# Side-chain swaps in a nanobody against a stress responsive A/B barrel domain protein

A proline in a loop between a helix and a strand was the landmark of this binding site. The target was a stress responsive A/B barrel domain protein from Actinomycetes, and the binder was a 120-residue nanobody.

Target sequence: MNESQFMHVVAFTLKPGVSREDPRAQAAATITSGHPAAIPEIATWYCGWDITHRPDSADFLLVSTFDTAADCETFQSHPEHQRGKEAWRQIATWMVADILPCGGEHS

Starting nanobody: EVQLVESGGGVVQPGGSLRLSCAASGFTSDPTVNYWYRQAAGIERELIAAITTGGTFYYVDSVKGRFTISRDNSENTMYLQMNSLRAEDTGLYYCATKLFNPGGLWGRYWGQGTLVTVSS

Folding the sequences together gives this model.
């Protein structure tokens, strides 16, 4: 009935020398795109590569929602998520934002 | 349009059994994650069982050994077999399906619910 309110957003920036075409970068993105199929706590999931390539652009963006903060914590400890995090750690840094969307209506 | 329709709810005595069905339509044959939730009056909806796309099962502790989630992909239907029912199992039972939509979004879709009442 209620829409999921807890939004978890991650912006990845590839390390110097790593291109988006690097097999490791493609593998990390593939692992990340598979999380919703394996992790029941994920309510919605959207991810993809940046297409504008601006000097201040991130390289890959993940936008996800969860029913509660506790569900997000369970997701964070899930073995499949840990596998994805390790793949990204080798080739990227990232910034995280956890928010309740502004101006949203949930009922 | 994705639609889920639950059926099989009703009134049953403690110790009894019910089988809930969830018929799904309006999506492709892509793999889905399938769920059963329940909601007692005045409290939050609780996840009680799930099947991931890879066939891994989840059950909340209070239903383990009594409830079995299953699916029949040829009929686009999933089931919840509920045995050894208790008064605390009373509530509105929802099925849900998480699937990958055109446009690149995984999202969850809900049925309208079917009422289960366990009373002596």
């Amino acid at each position: 009935m209620n829409e999921s309110q807890f939004m978890h957003v991650v912006a990845f920036t590839l390390k110097p020398g790593v291109s988006r075409e690097d097999p490791r970068a493609q593998a990390a993105a593939t692992i990340t795109s598979g999380h919703p199929a394996a992790i029941p706590e994920i309510a919605t999931w959207y991810c993809g590569w940046d297409i504008t390539h601006r000097p201040d652009s991130a390289d890959f963006l993940l936008v996800s929602t969860f029913d509660t903060a506790a569900d997000c914590e369970t997701f964070q400890s899930h073995p499949e998520h840990q596998r994805g995090k390790e793949a990204w750690r080798q080739i990227a840094t990232w910034m995280v934002a956890d928010i309740l969307p502004c101006g949203g209506e949930h009922s | 349009e994705v639609q889920l329709v639950e059926s099989g709810g009703g009134v049953v005595q403690p110790g009894g059994s019910l089988r809930l069905s969830c018929a799904a339509s309006g999506f492709t044959s892509d793999p889905t994650v399938n769920y059963w939730y329940r909601q007692a009056a005045g409290i939050e909806r609780e996840l009680i069982a799930a099947i991931t796309t890879g066939g891994t099962f989840y059950y909340v502790d209070s239903v383990k050994g009594r409830f079995t989630i299953s699916r029949d992909n040829s009929e686009n239907t999933m089931y919840l077999q509920m045995n050894s029912l208790r008064a605390e199992d009373t509530g509105l039972y929802y099925c849900a399906t998480k699937l990958f939509n055109p446009g690149g979004l995984w999202g969850r879709y809900w049925g309208q619910g079917t009422l289960v009442t366990v009373s002596s």

Structures and outcomes were all computed rather than measured, with each swap judged by its modelled interface. Numbering runs sequentially along each chain and follows no antibody scheme. Each variant was built on the template, meaning the best design up to that point.

## G to F at position 104

The binder's G104, in CDR3, only grazed the target's strand residues W45 and Y46. With phenylalanine there, the variant seemed in the prediction to bind far less strongly than the template.

The complex could not be modelled reliably, so there were no new contacts to interpret. Glycine has no side chain and allows unusual backbone angles, so the ring may have crowded the strand or distorted the loop.

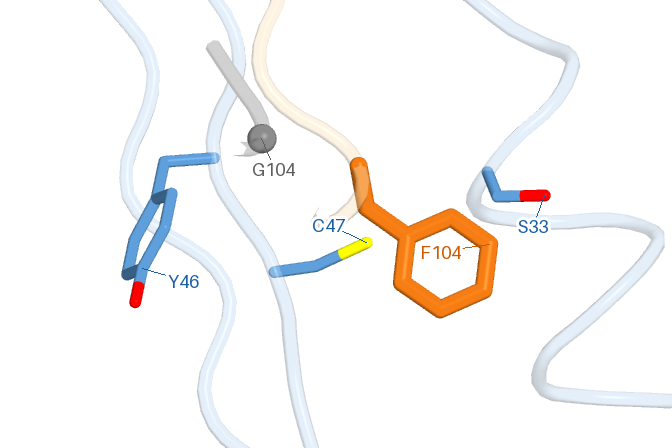
G to F at position 104, with the old residue in gray, the new one in orange and target residues S33, Y46 and C47 in blue. Here and below, any dashes link polar atoms that lie close in one sampled model; the text counts only contacts that most of the models share.

## P to N at position 31

P31, in the binder's CDR1, had no consistent contact with the target. Binding was evaluated for asparagine, which was predicted to help, and this variant became the template.

N31 just brushed A37 on the target's helix, which hardly explains the gain. Removing proline's backbone restriction may have let CDR1 settle more comfortably.

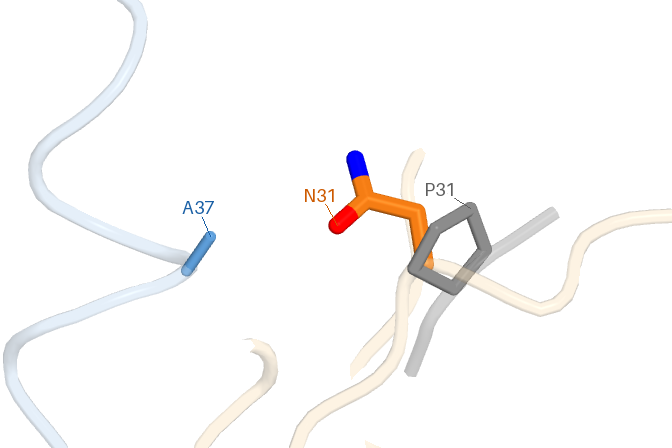
P to N at position 31, shown with target residue A37.

## T to L at position 52

In CDR2, the binder's T52 rested against the landmark proline, target P40. In summary, leucine was a predicted setback, and threonine stayed.

L52 still lay against P40, but the neighboring binder residue T53 lost its backbone-to-backbone hydrogen bond with target A37. The longer side chain probably nudged CDR2 away from the helix.

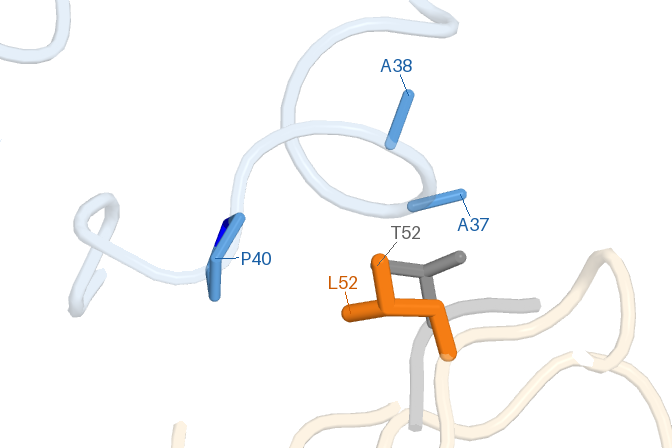
T to L at position 52, shown with target residues A37, A38 and P40.

## Y to K at position 58

The binder's Y58, also in CDR2, made no lasting contact with the target. When lysine was introduced into the template, predicted binding improved greatly, and the swap was carried forward alongside N31.

K58 lay against the target's loop residue E41 and formed a salt bridge with it. Lysine's flexible, positively charged side chain suits an exposed glutamate. That pairing apparently outweighed a loss nearby, where binder T53 gave up its packing against target A37 and a hydrogen bond to that residue's backbone.

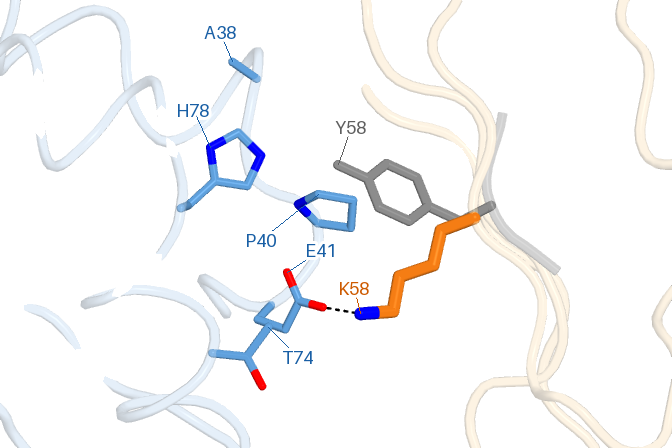
Y to K at position 58, shown with target residues A38, P40, E41, T74 and H78.

## G to T at position 104

Threonine replaced the binder's G104, which lightly touched target W45 and Y46. The variant's modelled grip loosened sharply, and glycine was retained.

T104 held no regular contact with the target. Binder V33 picked up packing against target P40, while binder T53 lost its backbone-to-backbone hydrogen bond with target A37. Changes in these other loops suggest that even a modest side chain here shifted how the nanobody sat.

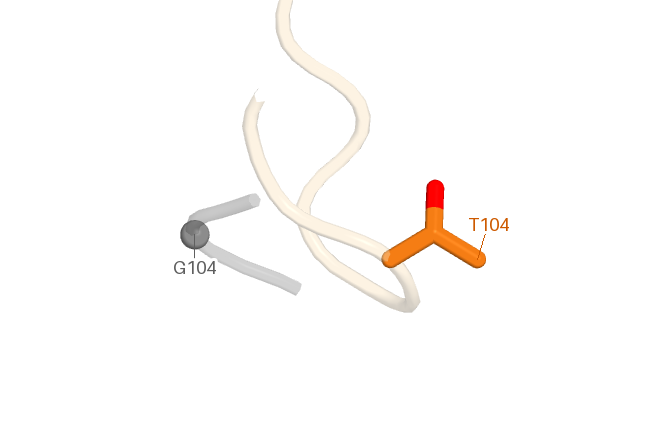
G to T at position 104, with the old binder laid onto the new pose and no target residue near enough to draw.

## R to F at position 108

R108, in the binder's CDR3, formed a salt bridge with target D67, hydrogen-bonded to target S4 and leaned on target A43. All told, the phenylalanine variant was predicted to bind far more weakly, and it was dropped.

No dependable binding pose emerged. A phenyl ring has neither a charge nor a hydrogen-bond donor, so losing arginine's polar interactions was the likely cause.

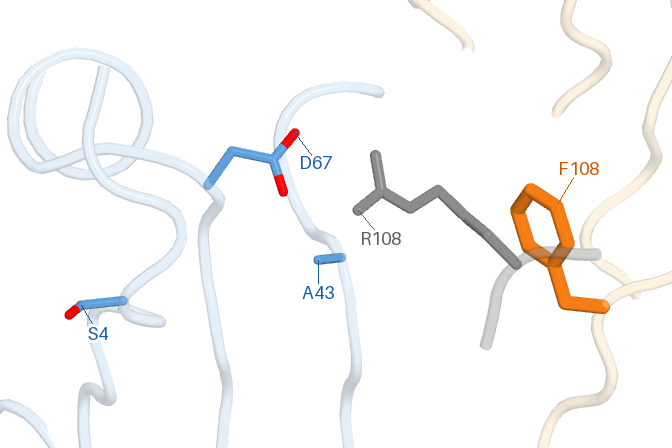
R to F at position 108, shown with target residues S4, A43 and D67.

## V to M at position 33

The binder's V33, in CDR1, sat against target A37. The methionine variant appeared in the model to bind much less strongly than the template, so valine stayed.

M33 reached across target A37, A38, I39 and P40, and binder T53 regained its packing against A37 and a hydrogen bond to that backbone. However, binder T52 lost its hold on A38 and P40. Methionine may have displaced a well-seated neighbor, a reminder that touching more residues need not mean a better fit.

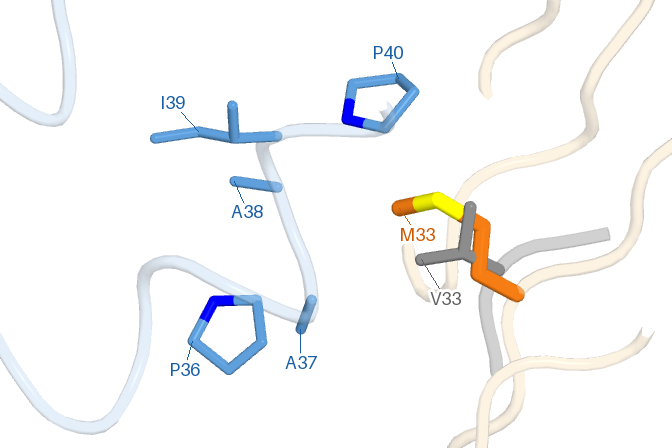
V to M at position 33, shown with target residues P36 through P40.

## F to I at position 100

F100, in the binder's CDR3, had no stable partner on the target. Isoleucine was evaluated there and helped computed binding, so it joined N31 and K58 in the template.

I100 had no stable partner either, leaving the gain unexplained by contacts. One possibility is that the smaller, branched side chain favored a useful CDR3 shape.

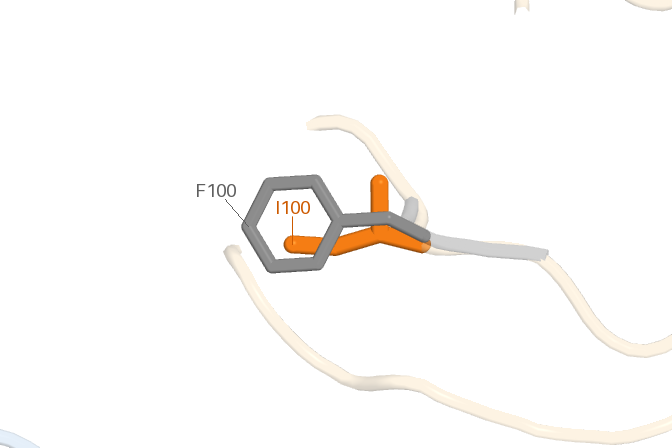
F to I at position 100, with no target residue close enough to appear.

## K to R at position 98

The binder's K98, in CDR3, hydrogen-bonded to the backbone of target P36, I39 and I42 and also pressed against P36. Arginine amounted to a large predicted setback and was not kept.

The variant could not be placed on the target with confidence, even though the positive charge was preserved. Lysine's compact ammonium tip can sit among converging backbone carbonyls, where arginine's broad, flat group probably did not fit.

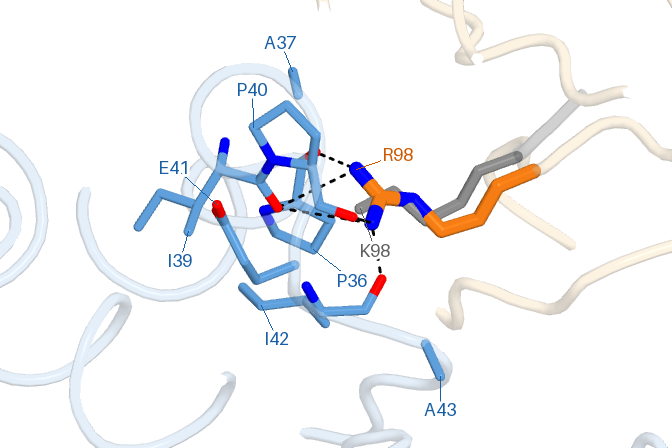
K to R at position 98, shown with target residues including P36, I39, P40 and I42.

## G to R at position 104

Arginine took the place of the binder's G104, which skimmed target W45 and Y46. With this swap in the template, predicted binding was severely weakened, and glycine stayed.

The model gave no trustworthy pose. Aromatic, small polar and charged replacements had all fared badly, pointing to a need for glycine's small size or backbone freedom.

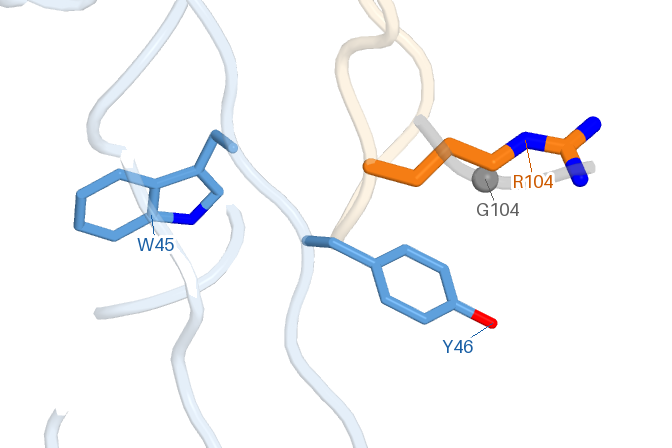
G to R at position 104, shown with target residues W45 and Y46.

## Y to P at position 35

Y35, in the binder's CDR1, lay against target P40 and hydrogen-bonded to its backbone. The proline variant's computed grip slackened greatly, and it was set aside.

P35 made no persistent target contact. Binder K98 lost its packing and hydrogen bond with target P36 and bonded to the P40 backbone instead, while binder L47 came against target E41. The swap probably cost both tyrosine's own interactions and the seating of K98, and proline may also have strained the local backbone.

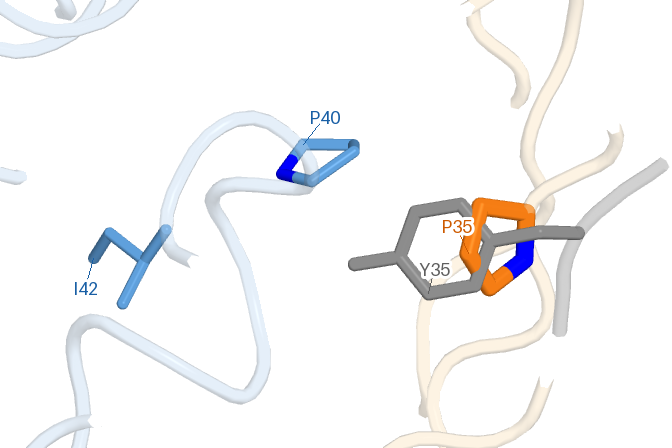
Y to P at position 35, shown with target residues P40 and I42.

## R to K at position 108

Lysine replaced the binder's R108, the partner of target S4, A43 and D67. Overall, this variant was expected to bind more weakly, so arginine remained.

K108 kept the salt bridge with D67 but not the contacts with S4 and A43, and binder K58 no longer nestled against target E41. The penalty was milder than with phenylalanine, suggesting that charge did part of the job and arginine's reach and extra donors did the rest.

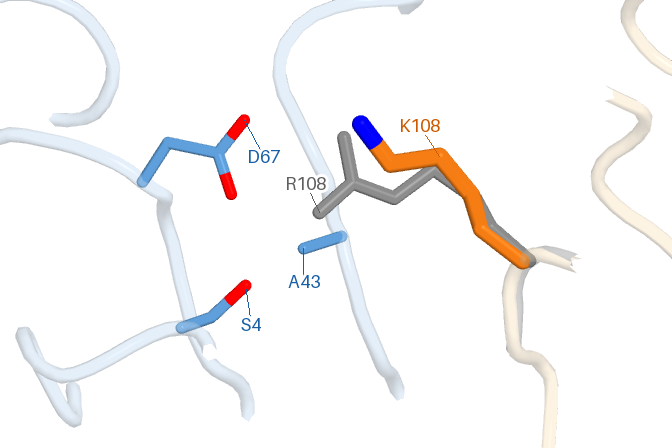
R to K at position 108, shown with target residues S4, A43 and D67.

## K to V at position 98

Valine replaced the binder's K98, which bonded to the backbone of target P36, I39 and I42. Judging by the prediction, the variant bound far less strongly than the template, and lysine was retained.

No convincing arrangement of the complex was found. Valine's short, nonpolar side chain cannot donate hydrogen bonds. Together with the arginine result, this implied that the site needed both lysine's length and its particular tip.

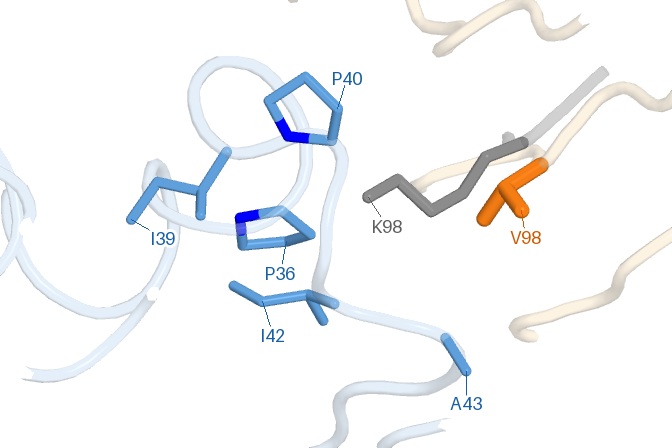
K to V at position 98, with the variant laid onto the earlier design's pose beside target residues P36, I39, P40, I42 and A43.

## G to A at position 107

G107, in the binder's CDR3, made glancing contact with target A43 and T44. On evaluation, alanine neither helped nor hurt predicted binding, and the template stood.

A107 touched the same strand residues just as lightly. There was apparently room for a methyl group but little to gain from it. Positions 104 and 107 both had faint contacts, so that alone was a poor guide to which glycine could be replaced.

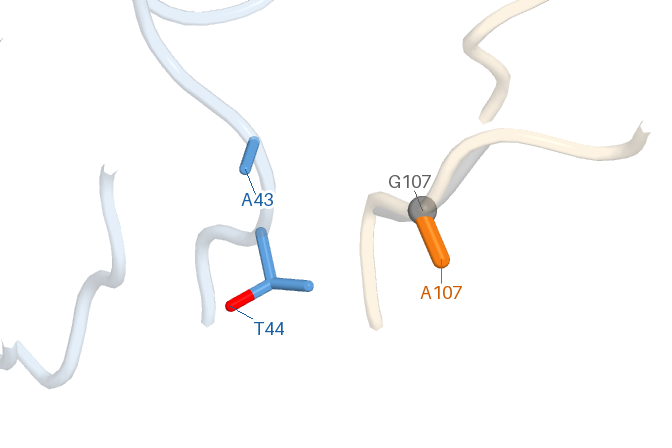
G to A at position 107, shown with target residues A43 and T44.

## T to S at position 28

The binder's T28, in CDR1, did not regularly engage the target. In short, serine was a neutral change in the prediction, and it was not carried forward.

S28 was likewise uninvolved. Removing a methyl group away from the interface presumably altered little that the target met.

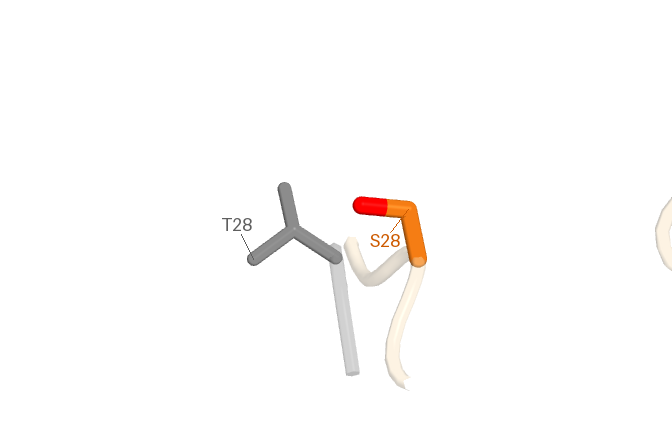
T to S at position 28, with no target residue near enough to show.

## N to D at position 101

N101, in the binder's CDR3, had no sustained contact with the target. When aspartate was introduced, modelled binding was left essentially unchanged, and the template kept asparagine.

D101 found no target partner either. The two side chains are similar in shape, and the added negative charge probably sat too far from the target to matter.

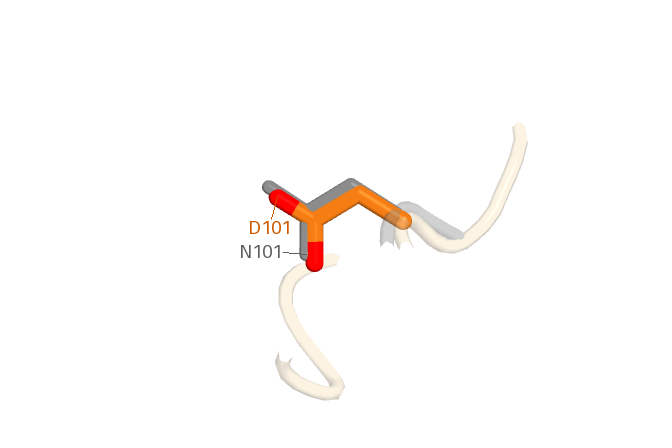
N to D at position 101, with no target residue within drawing range.

## The final template and what the target favored

The best design combined P to N at position 31, Y to K at position 58 and F to I at position 100. It was predicted to bind far better than the starting nanobody, and its interface was modelled with confidence.

Final nanobody: EVQLVESGGGVVQPGGSLRLSCAASGFTSDNTVNYWYRQAAGIERELIAAITTGGTFKYVDSVKGRFTISRDNSENTMYLQMNSLRAEDTGLYYCATKLINPGGLWGRYWGQGTLVTVSS

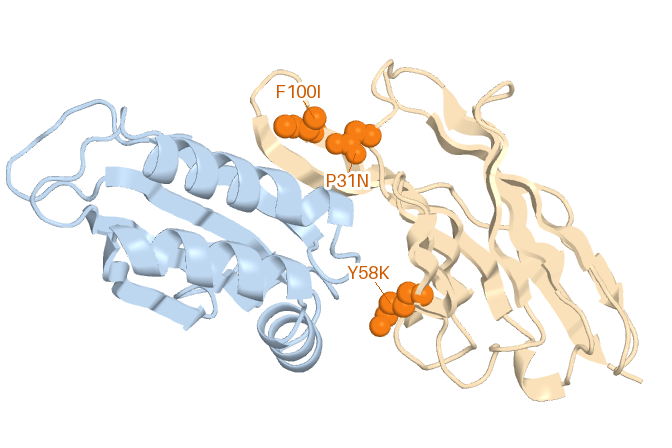
The whole final complex, with the target in pale blue, the binder in pale orange and the side chains that differ from the start as orange spheres.

The predictions favored positive side chains matched to specific partners. Lysine at binder position 98 engaged the backbone of target P36, I39 and I42, lysine at 58 paired with target E41, and arginine at 108 spanned target S4, A43 and D67.

Around target P40, the preferred binder surface was tyrosine at 35 with compact side chains at V33 and T52, joined by A50. Binder W106 lay against target P36, A37 and W45 and made a backbone hydrogen bond with W45, while binder L105 met target Y46. A50, L105 and W106 were never swapped, so their importance was inferred from contacts alone. The models also preferred asparagine at binder position 31 and isoleucine at 100, for reasons the contacts did not reveal.

On the binder, the predictions argued against longer side chains at 33 and 52, proline at 35 and every replacement tried for G104. They also disfavored replacing K98 or R108, even with a residue of the same charge.